Engineer: Which surface of the target does the binder cover?

Analyst: A patch of helix, neighbouring strands and loops, where hydrophobic side chains lie beside glutamates. The target is a cyclic-phosphate processing receiver domain-containing protein from Bacillales, possibly just one domain of it. Structures and outcomes here are all computed, with no laboratory measurement behind them.

Engineer: The binder is a nanobody, and both chains are numbered sequentially, without an antibody scheme.

Target: MSLNVFLDDARPCPAGFTAARNFAECILLLEEFEVNVLSLDHDLGENKTGYDVAQWLVNHTRWPNEVFLHSSSLASRDKMYQLLVRHAPGHVTVHPGPIS

Starting binder: QVQLQESGGGLVQAGGSLRLSCTYSGQTSSIAVIGWFRQAPGKERETVATIRIRSGRIQYADAVKGRFTISRDNAKDTVYLEMNSLKPEDTAVYYCASVSRPSANTYKINWGQGTQVTVSS

Backbone model:
């Protein structure tokens, strides 16, 4: 019914996840499918970042049920976390770190 | 796996028309979404138009609405992009892409090689 999305330009995608390798792929999946779990890296090897995906969610009504942040940069995770938690709908859970 | 091959790109004058074709093959019954994307020099890849295979639902980027038409020929496993009233800002490499479900709960995005469209003033 819904899918789990792992946004990362390089790392192996976890089992049960669909990989998005850049901003455009991630937006395609969010627009076309119901997404249950979205896990965001920050750096994508392009001009757009995971922060831009977080901003896209803020500006749209297509939120996943849960968001995780798997960037190794504490500063990048905190920036994305603060943006998302401030704007997320009540049914959405935003986690400050990666899937355990 | 799904393979995609674009064709139909070329040089055209502003105001002109082109028709792009994308033939898809392989595990084509697994395709859920197929569409067209473009990337201009120095810019990010962007969505142009998509079709949901089961429902037939079509979406267009605002920049191309009213000028471009996406369609599909089921008999030929081909998706088309008819581009009318072309402008220099439509100059880009155009990619066909599919979102397919090769196994239970995972999807894969497959890209074609791209075809160059150049619109001269």
């Amino acid at each position: 019914m819904s899918l789990n999305v792992f946004l990362d330009d390089a790392r192996p995608c976890p089992a049960g996840f669909t990989a998005a390798r850049n901003f455009a792929e991630c937006i395609l999946l969010l627009e076309e499918f119901e997404v249950n779990v979205l896990s965001l890296d920050h750096d994508l090897g392009e001009n757009k970042t995971g922060y831009d995906v977080a901003q896209w969610l803020v500006n749209h009504t297509r939120w996943p049920n849960e968001v995780f942040l798997h960037s190794s940069s504490l500063a990048s995770r905190d920036k994305m976390y603060q943006l998302l938690v401030r704007h997320a709908p009540g049914h959405v859970t935003v986690h400050p770190g990666p899937i355990s | 796996q799904v393979q995609l091959q674009e064709s139909g790109g070329g040089l055209v004058q502003a105001g002109g028309s082109l028709r792009l074709s994308c033939t898809y093959s392989g595990q084509t019954s697994s395709i859920a979404v197929i569409g067209w994307f473009r990337q201009a020099p120095g810019k990010e890849r962007e969505t142009v138009a998509t079709i949901r295979i089961r429902s037939g639902r079509i979406q267009y980027a605002d920049a191309v609405k009213g000028r471009f038409t996406i369609s599909r020929d089921n008999a030929k496993d081909t998706v088309y992009l008819e581009m009318n009233s072309l402008k220099p800002e439509d100059t880009a490499v155009y990619y066909c892409a599919s979102v397919s479900r090769p196994s239970a709960n995972t999807y894969k995005i497959n890209w074609g090689q791209g075809t160059q469209v150049t619109v001269s003033s």

What does V99Y in the binder's CDR3 do?

Analyst: It is predicted to impair binding severely. V99 rests against the target's L28 and F33, and with tyrosine no reliable complex emerges. The ring is probably too large for that space, so valine stays.

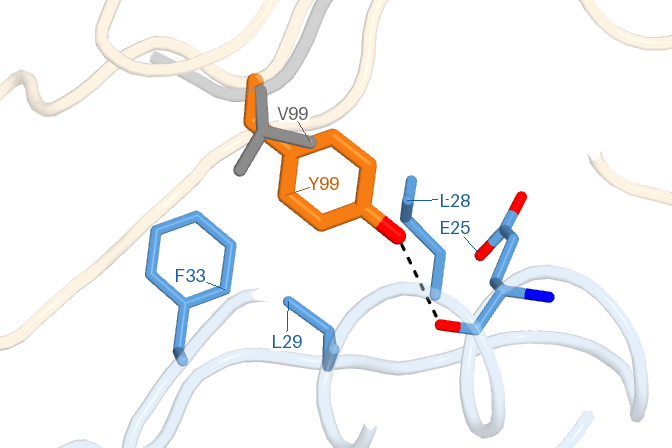
V99Y near the target's E25, L28, L29 and F33, with the old side chain gray, the new one orange and target residues blue. The close-ups each come from a single predicted structure, whose polar contacts are dashed; a bond that most other predictions lack is treated as absent in the text.

Engineer: How about R57K in CDR2, with V99I and Y107N in CDR3?

Analyst: Expect sharply reduced affinity. The binder's placement becomes uncertain. R57 has no lasting contact to lose, but Y107 lies against the target's L3, T18 and F33 and makes a backbone hydrogen bond to T18. Asparagine may cover that patch poorly, or isoleucine may crowd position 99; this step cannot separate them.

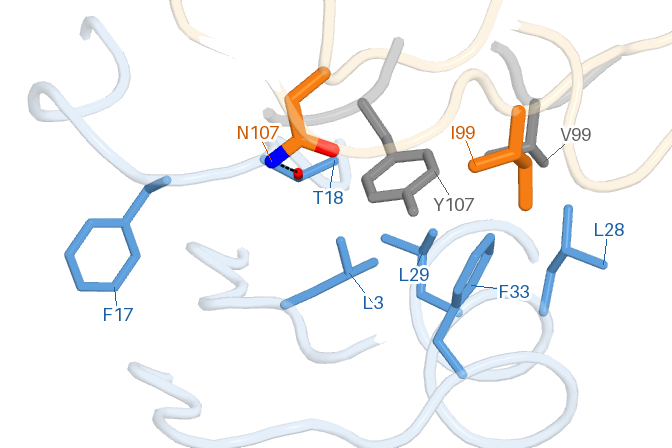
Y107N and V99I with the target's L3, T18, L28, L29 and F33.

Engineer: And R52Y and R57W in CDR2, together with Y107M?

Analyst: That set is also predicted to impair binding greatly, leaving no trustworthy arrangement. In the starting design, R52 forms a salt bridge with the target's E32 and hydrogen-bonds to its backbone. Bulky aromatics could disrupt that polar site, but no single change can be blamed.

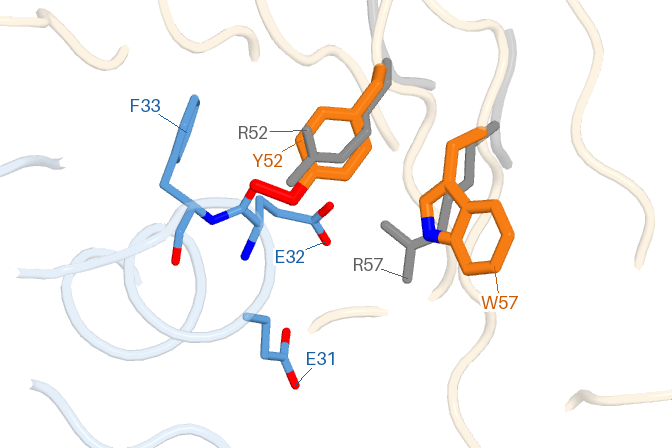
R52Y and R57W beside the target's E31, E32 and F33.

Engineer: What does I109M do in CDR3?

Analyst: Expected affinity falls steeply. I109 sits against E25 and L29 on the target helix, and with methionine the complex is no longer well defined. Both are hydrophobic, so the compact, branched shape of isoleucine may matter. The starting design remains the running best.

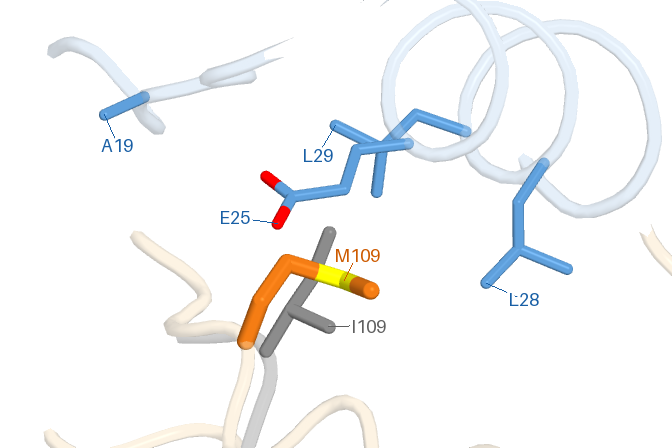
I109M with the target's A19, E25, L28 and L29.

Engineer: What about I31V in CDR1?

Analyst: It is predicted to improve binding and becomes the running best. Neither side chain holds a contact with the target. Elsewhere, the binder's E44 and Q59 gain hydrogen bonds to the target's N47 and E32, respectively, while the binder's A32 leaves the target's F33. A small shift in seating may be responsible.

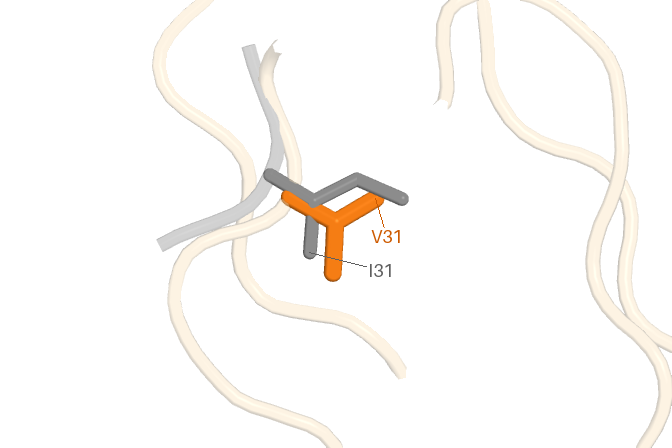
I31V, with no target residue close enough to draw.

Engineer: How does N105R fare in CDR3?

Analyst: Predicted binding is essentially unchanged, so it is not kept. Asparagine grazes the target's M1, S2, L3 and T18, while arginine brushes G16 and T18. The binder's Q59 loses its bond to the target's E32, and R52 loses its close packing there, at no evident cost.

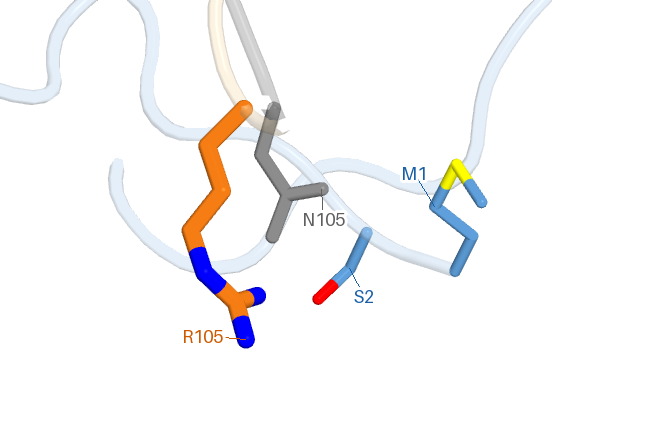
N105R near the target's M1 and S2.

Engineer: Suppose V33P in CDR1 comes with R52A and Y107R?

Analyst: Together they are expected to reduce affinity drastically. No dependable complex is found. The binder's V33 normally nestles against the target's E32 and F33, and proline could distort its loop. Alanine cannot make R52's bonds, and arginine brings charge to the hydrophobic site at 107. Any of these could contribute.

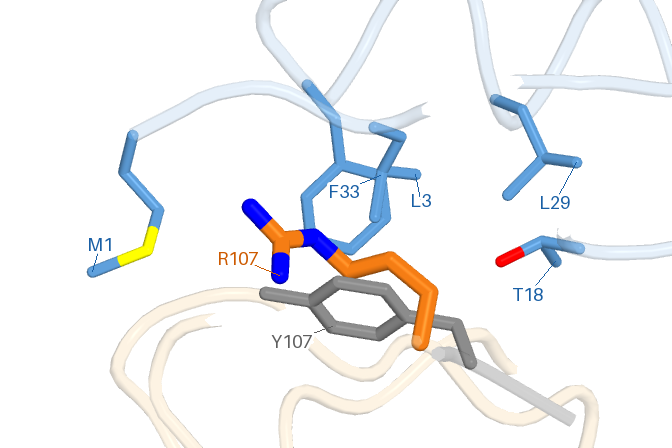
Y107R with the target's M1, L3, T18, L29 and F33.

Engineer: What happens with R52K alone?

Analyst: Expected affinity holds about level, and arginine stays. Lysine still leans on the target's E32 and bonds to its backbone, but the salt bridge is gone. That suggests a salt bridge from this position is dispensable.

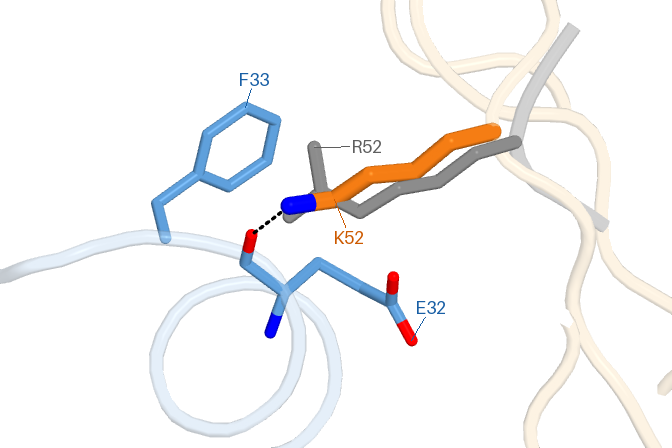
R52K beside the target's E32 and F33.

Engineer: And Y107M on its own?

Analyst: This is predicted to improve binding, and it joins the running best. Like tyrosine, methionine contacts the target's L3 and F33 and keeps the backbone bond to T18, although the binder's R101 loses its packing against the target's M1. The contacts do not explain the gain; a flexible hydrophobic chain may simply fit better. The earlier loss with R52Y and R57W now points toward those aromatics.

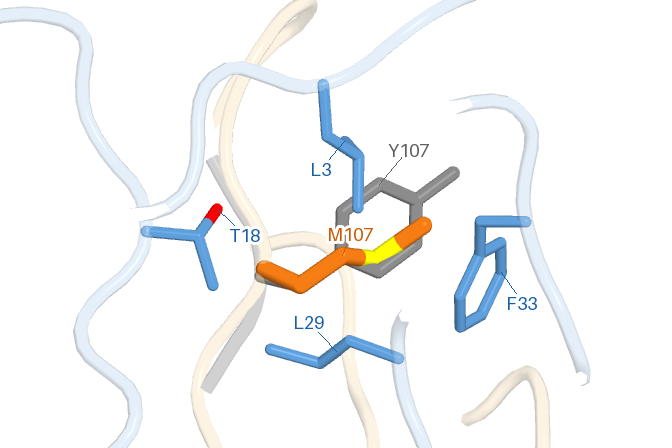
Y107M with the target's L3, T18, L29 and F33.

Engineer: What does A104P do in CDR3?

Analyst: It makes no real difference to predicted binding and is left out. Alanine has no persistent partner, and proline only skims the target's M1. The loop apparently tolerates a more rigid residue here.

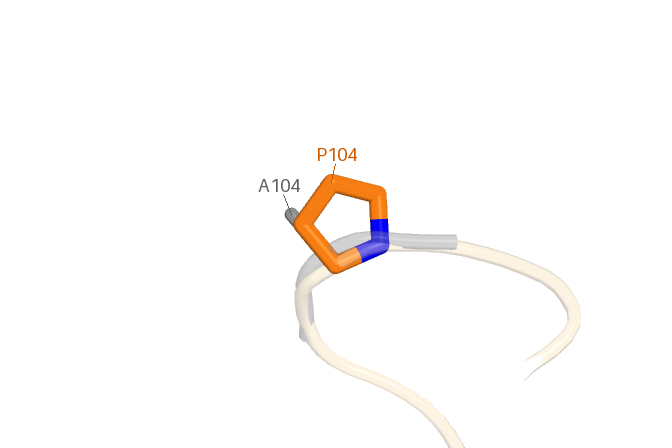
A104P, with no target residue near enough to show.

Engineer: How about R52Q?

Analyst: Glutamine is expected to enhance affinity, so it is carried forward. It keeps the hydrogen bond to the backbone of the target's E32 and replaces the salt bridge with a hydrogen bond to that glutamate. The binder's R57 now forms a salt bridge with E32. A neutral donor at 52 may let the neighbouring arginine approach, preserving the charge pairing.

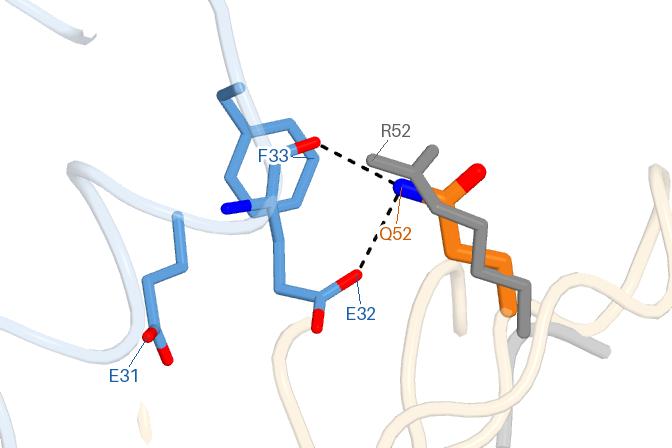
R52Q beside the target's E31, E32 and F33.

Engineer: What if R57K is combined with R101Y and M107Y in CDR3?

Analyst: Predicted binding is heavily impaired, and none is kept. K57 loses the salt bridge to the target's E32 and only brushes E31. Y101 gives up arginine's faint contact with the target's M1, while Y107 retains methionine's partners. The lost bridge is a plausible cause, but this step does not isolate it.

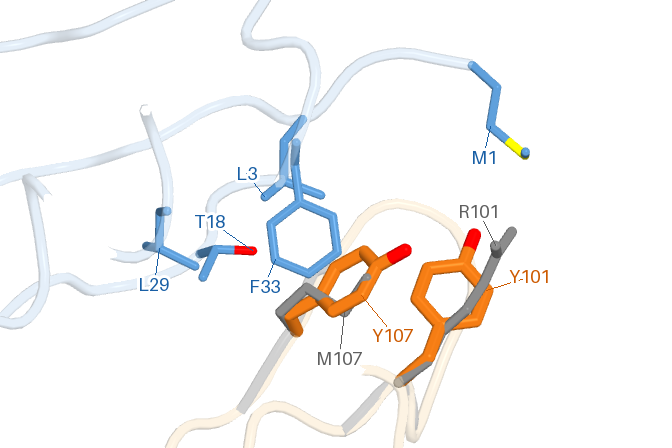
M107Y and R101Y with the target's M1, L3, T18, L29 and F33.

Engineer: And M107Y without the other two?

Analyst: It is expected to reduce affinity, though less than the combination does. Contacts with the target's L3, F33 and T18 persist, so the difference again seems to lie in fit. The milder loss implies that R57K, R101Y or both add harm in the previous step.

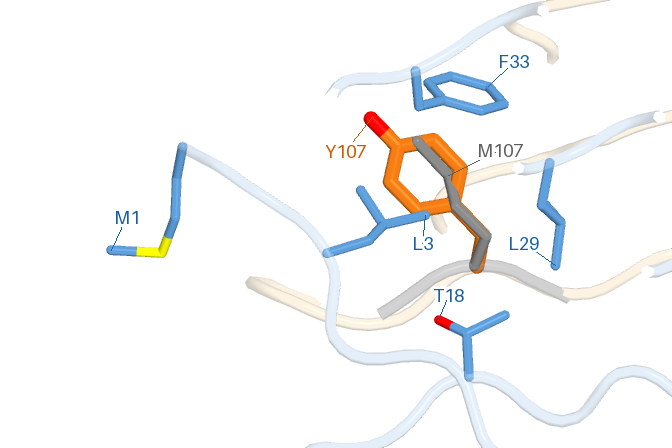
M107Y among the target's M1, L3, T18, L29 and F33.

Engineer: What does M107N do?

Analyst: The prediction is a large loss of binding. Asparagine loses the contacts with the target's L3 and F33, along with the backbone bond to T18. The loop appears to shift: the binder's T106 leaves the target's G16, and its P102 meets M1 and L3. A short polar side chain probably cannot anchor it here, so methionine stays.

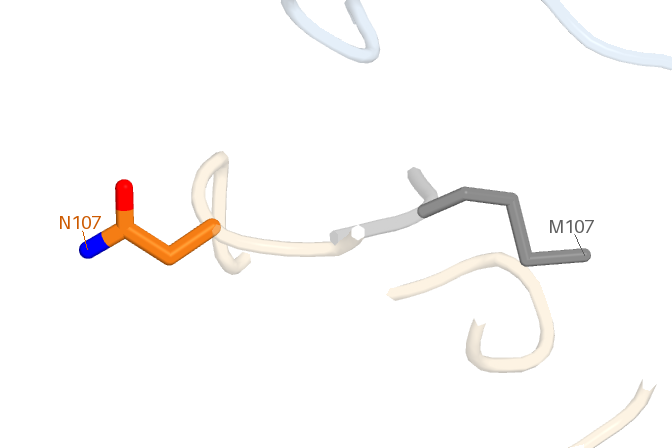
M107N, with the old binder laid onto the new pose and no target residue close enough to draw.

Engineer: How do T50Y in CDR2 and T106V and I109L in CDR3 fare together?

Analyst: They are expected to reduce affinity greatly and are dropped. Y50 trades threonine's hydrogen bond to the target's E32 for one to E31, and presses against L28 and E32. V106 still meets the target's G16 and F17, L109 still meets E25 and L29, and the binder's F37 gains contact with the target's A24. Added contact does not guarantee a better fit. The lost E32 bond or the altered shape at 109 could be responsible.

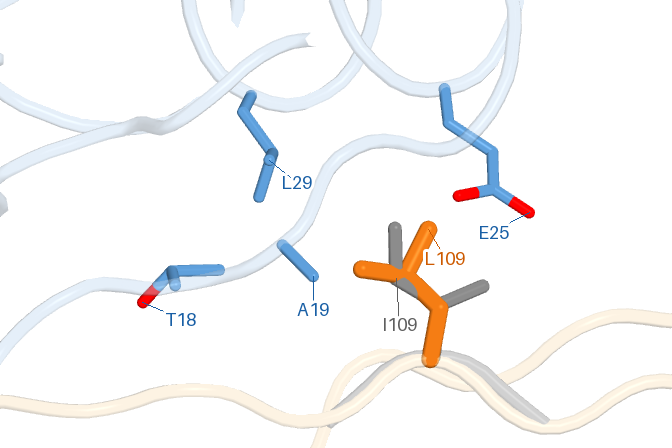
I109L with the target's T18, A19, E25 and L29.

Engineer: What about T106V with T28P and A32V in CDR1?

Analyst: This set is predicted to improve binding and becomes the running best. The binder's position 28 stays clear of the target, its V32 contacts the target's F33 as alanine does by this stage, and V106 keeps G16 and F17. Valines may fill those sites better, and proline may steady CDR1, but none can take the credit alone.

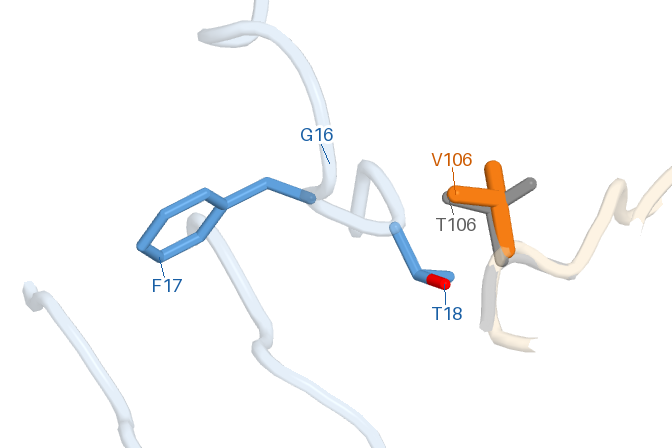
T106V beside the target's G16, F17 and T18.

Engineer: Which design is best overall?

Analyst: That one, carrying T28P, I31V, A32V, R52Q, T106V and Y107M. Its modelled interface is confident, and it is predicted to bind far better than the start.

Final binder: QVQLQESGGGLVQAGGSLRLSCTYSGQPSSVVVIGWFRQAPGKERETVATIQIRSGRIQYADAVKGRFTISRDNAKDTVYLEMNSLKPEDTAVYYCASVSRPSANVMKINWGQGTQVTVSS

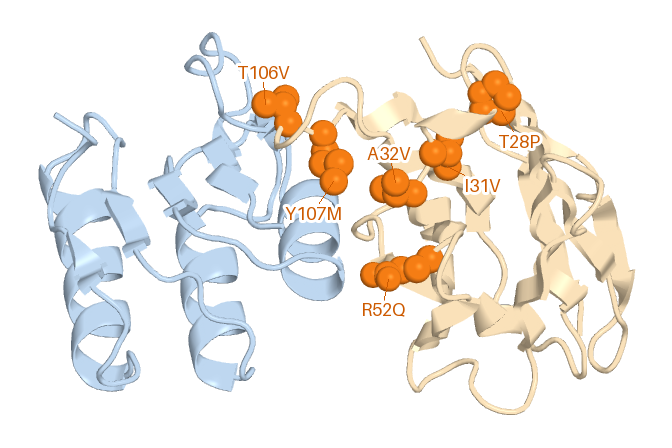
The final complex, with the target pale blue, the binder pale orange and side chains that differ from the start as orange spheres.

Engineer: So what does this target want from a binder?

Analyst: The predictions favor compact hydrophobic side chains around the target's F33, L28 and L29, supplied by the binder's V32, V33, V99 and I109. At 107 they favor methionine over tyrosine, covering the target's L3 and F33 while the backbone bonds to T18, with V106 alongside against G16 and F17.

The target's E32 is best met by neutral hydrogen-bond donors, the binder's T50, Q52 and Q59, plus a salt bridge from R57. The framework completes the interface, with F37 against the target's L28, W111 bonding to E25 and E44 bonding to N47.

The predictions argue against tyrosine at 99, methionine at 109 and asparagine at 107. Aromatics at 50, 52 and 57, and lysine at 57, also warrant caution, although they appear only in combinations.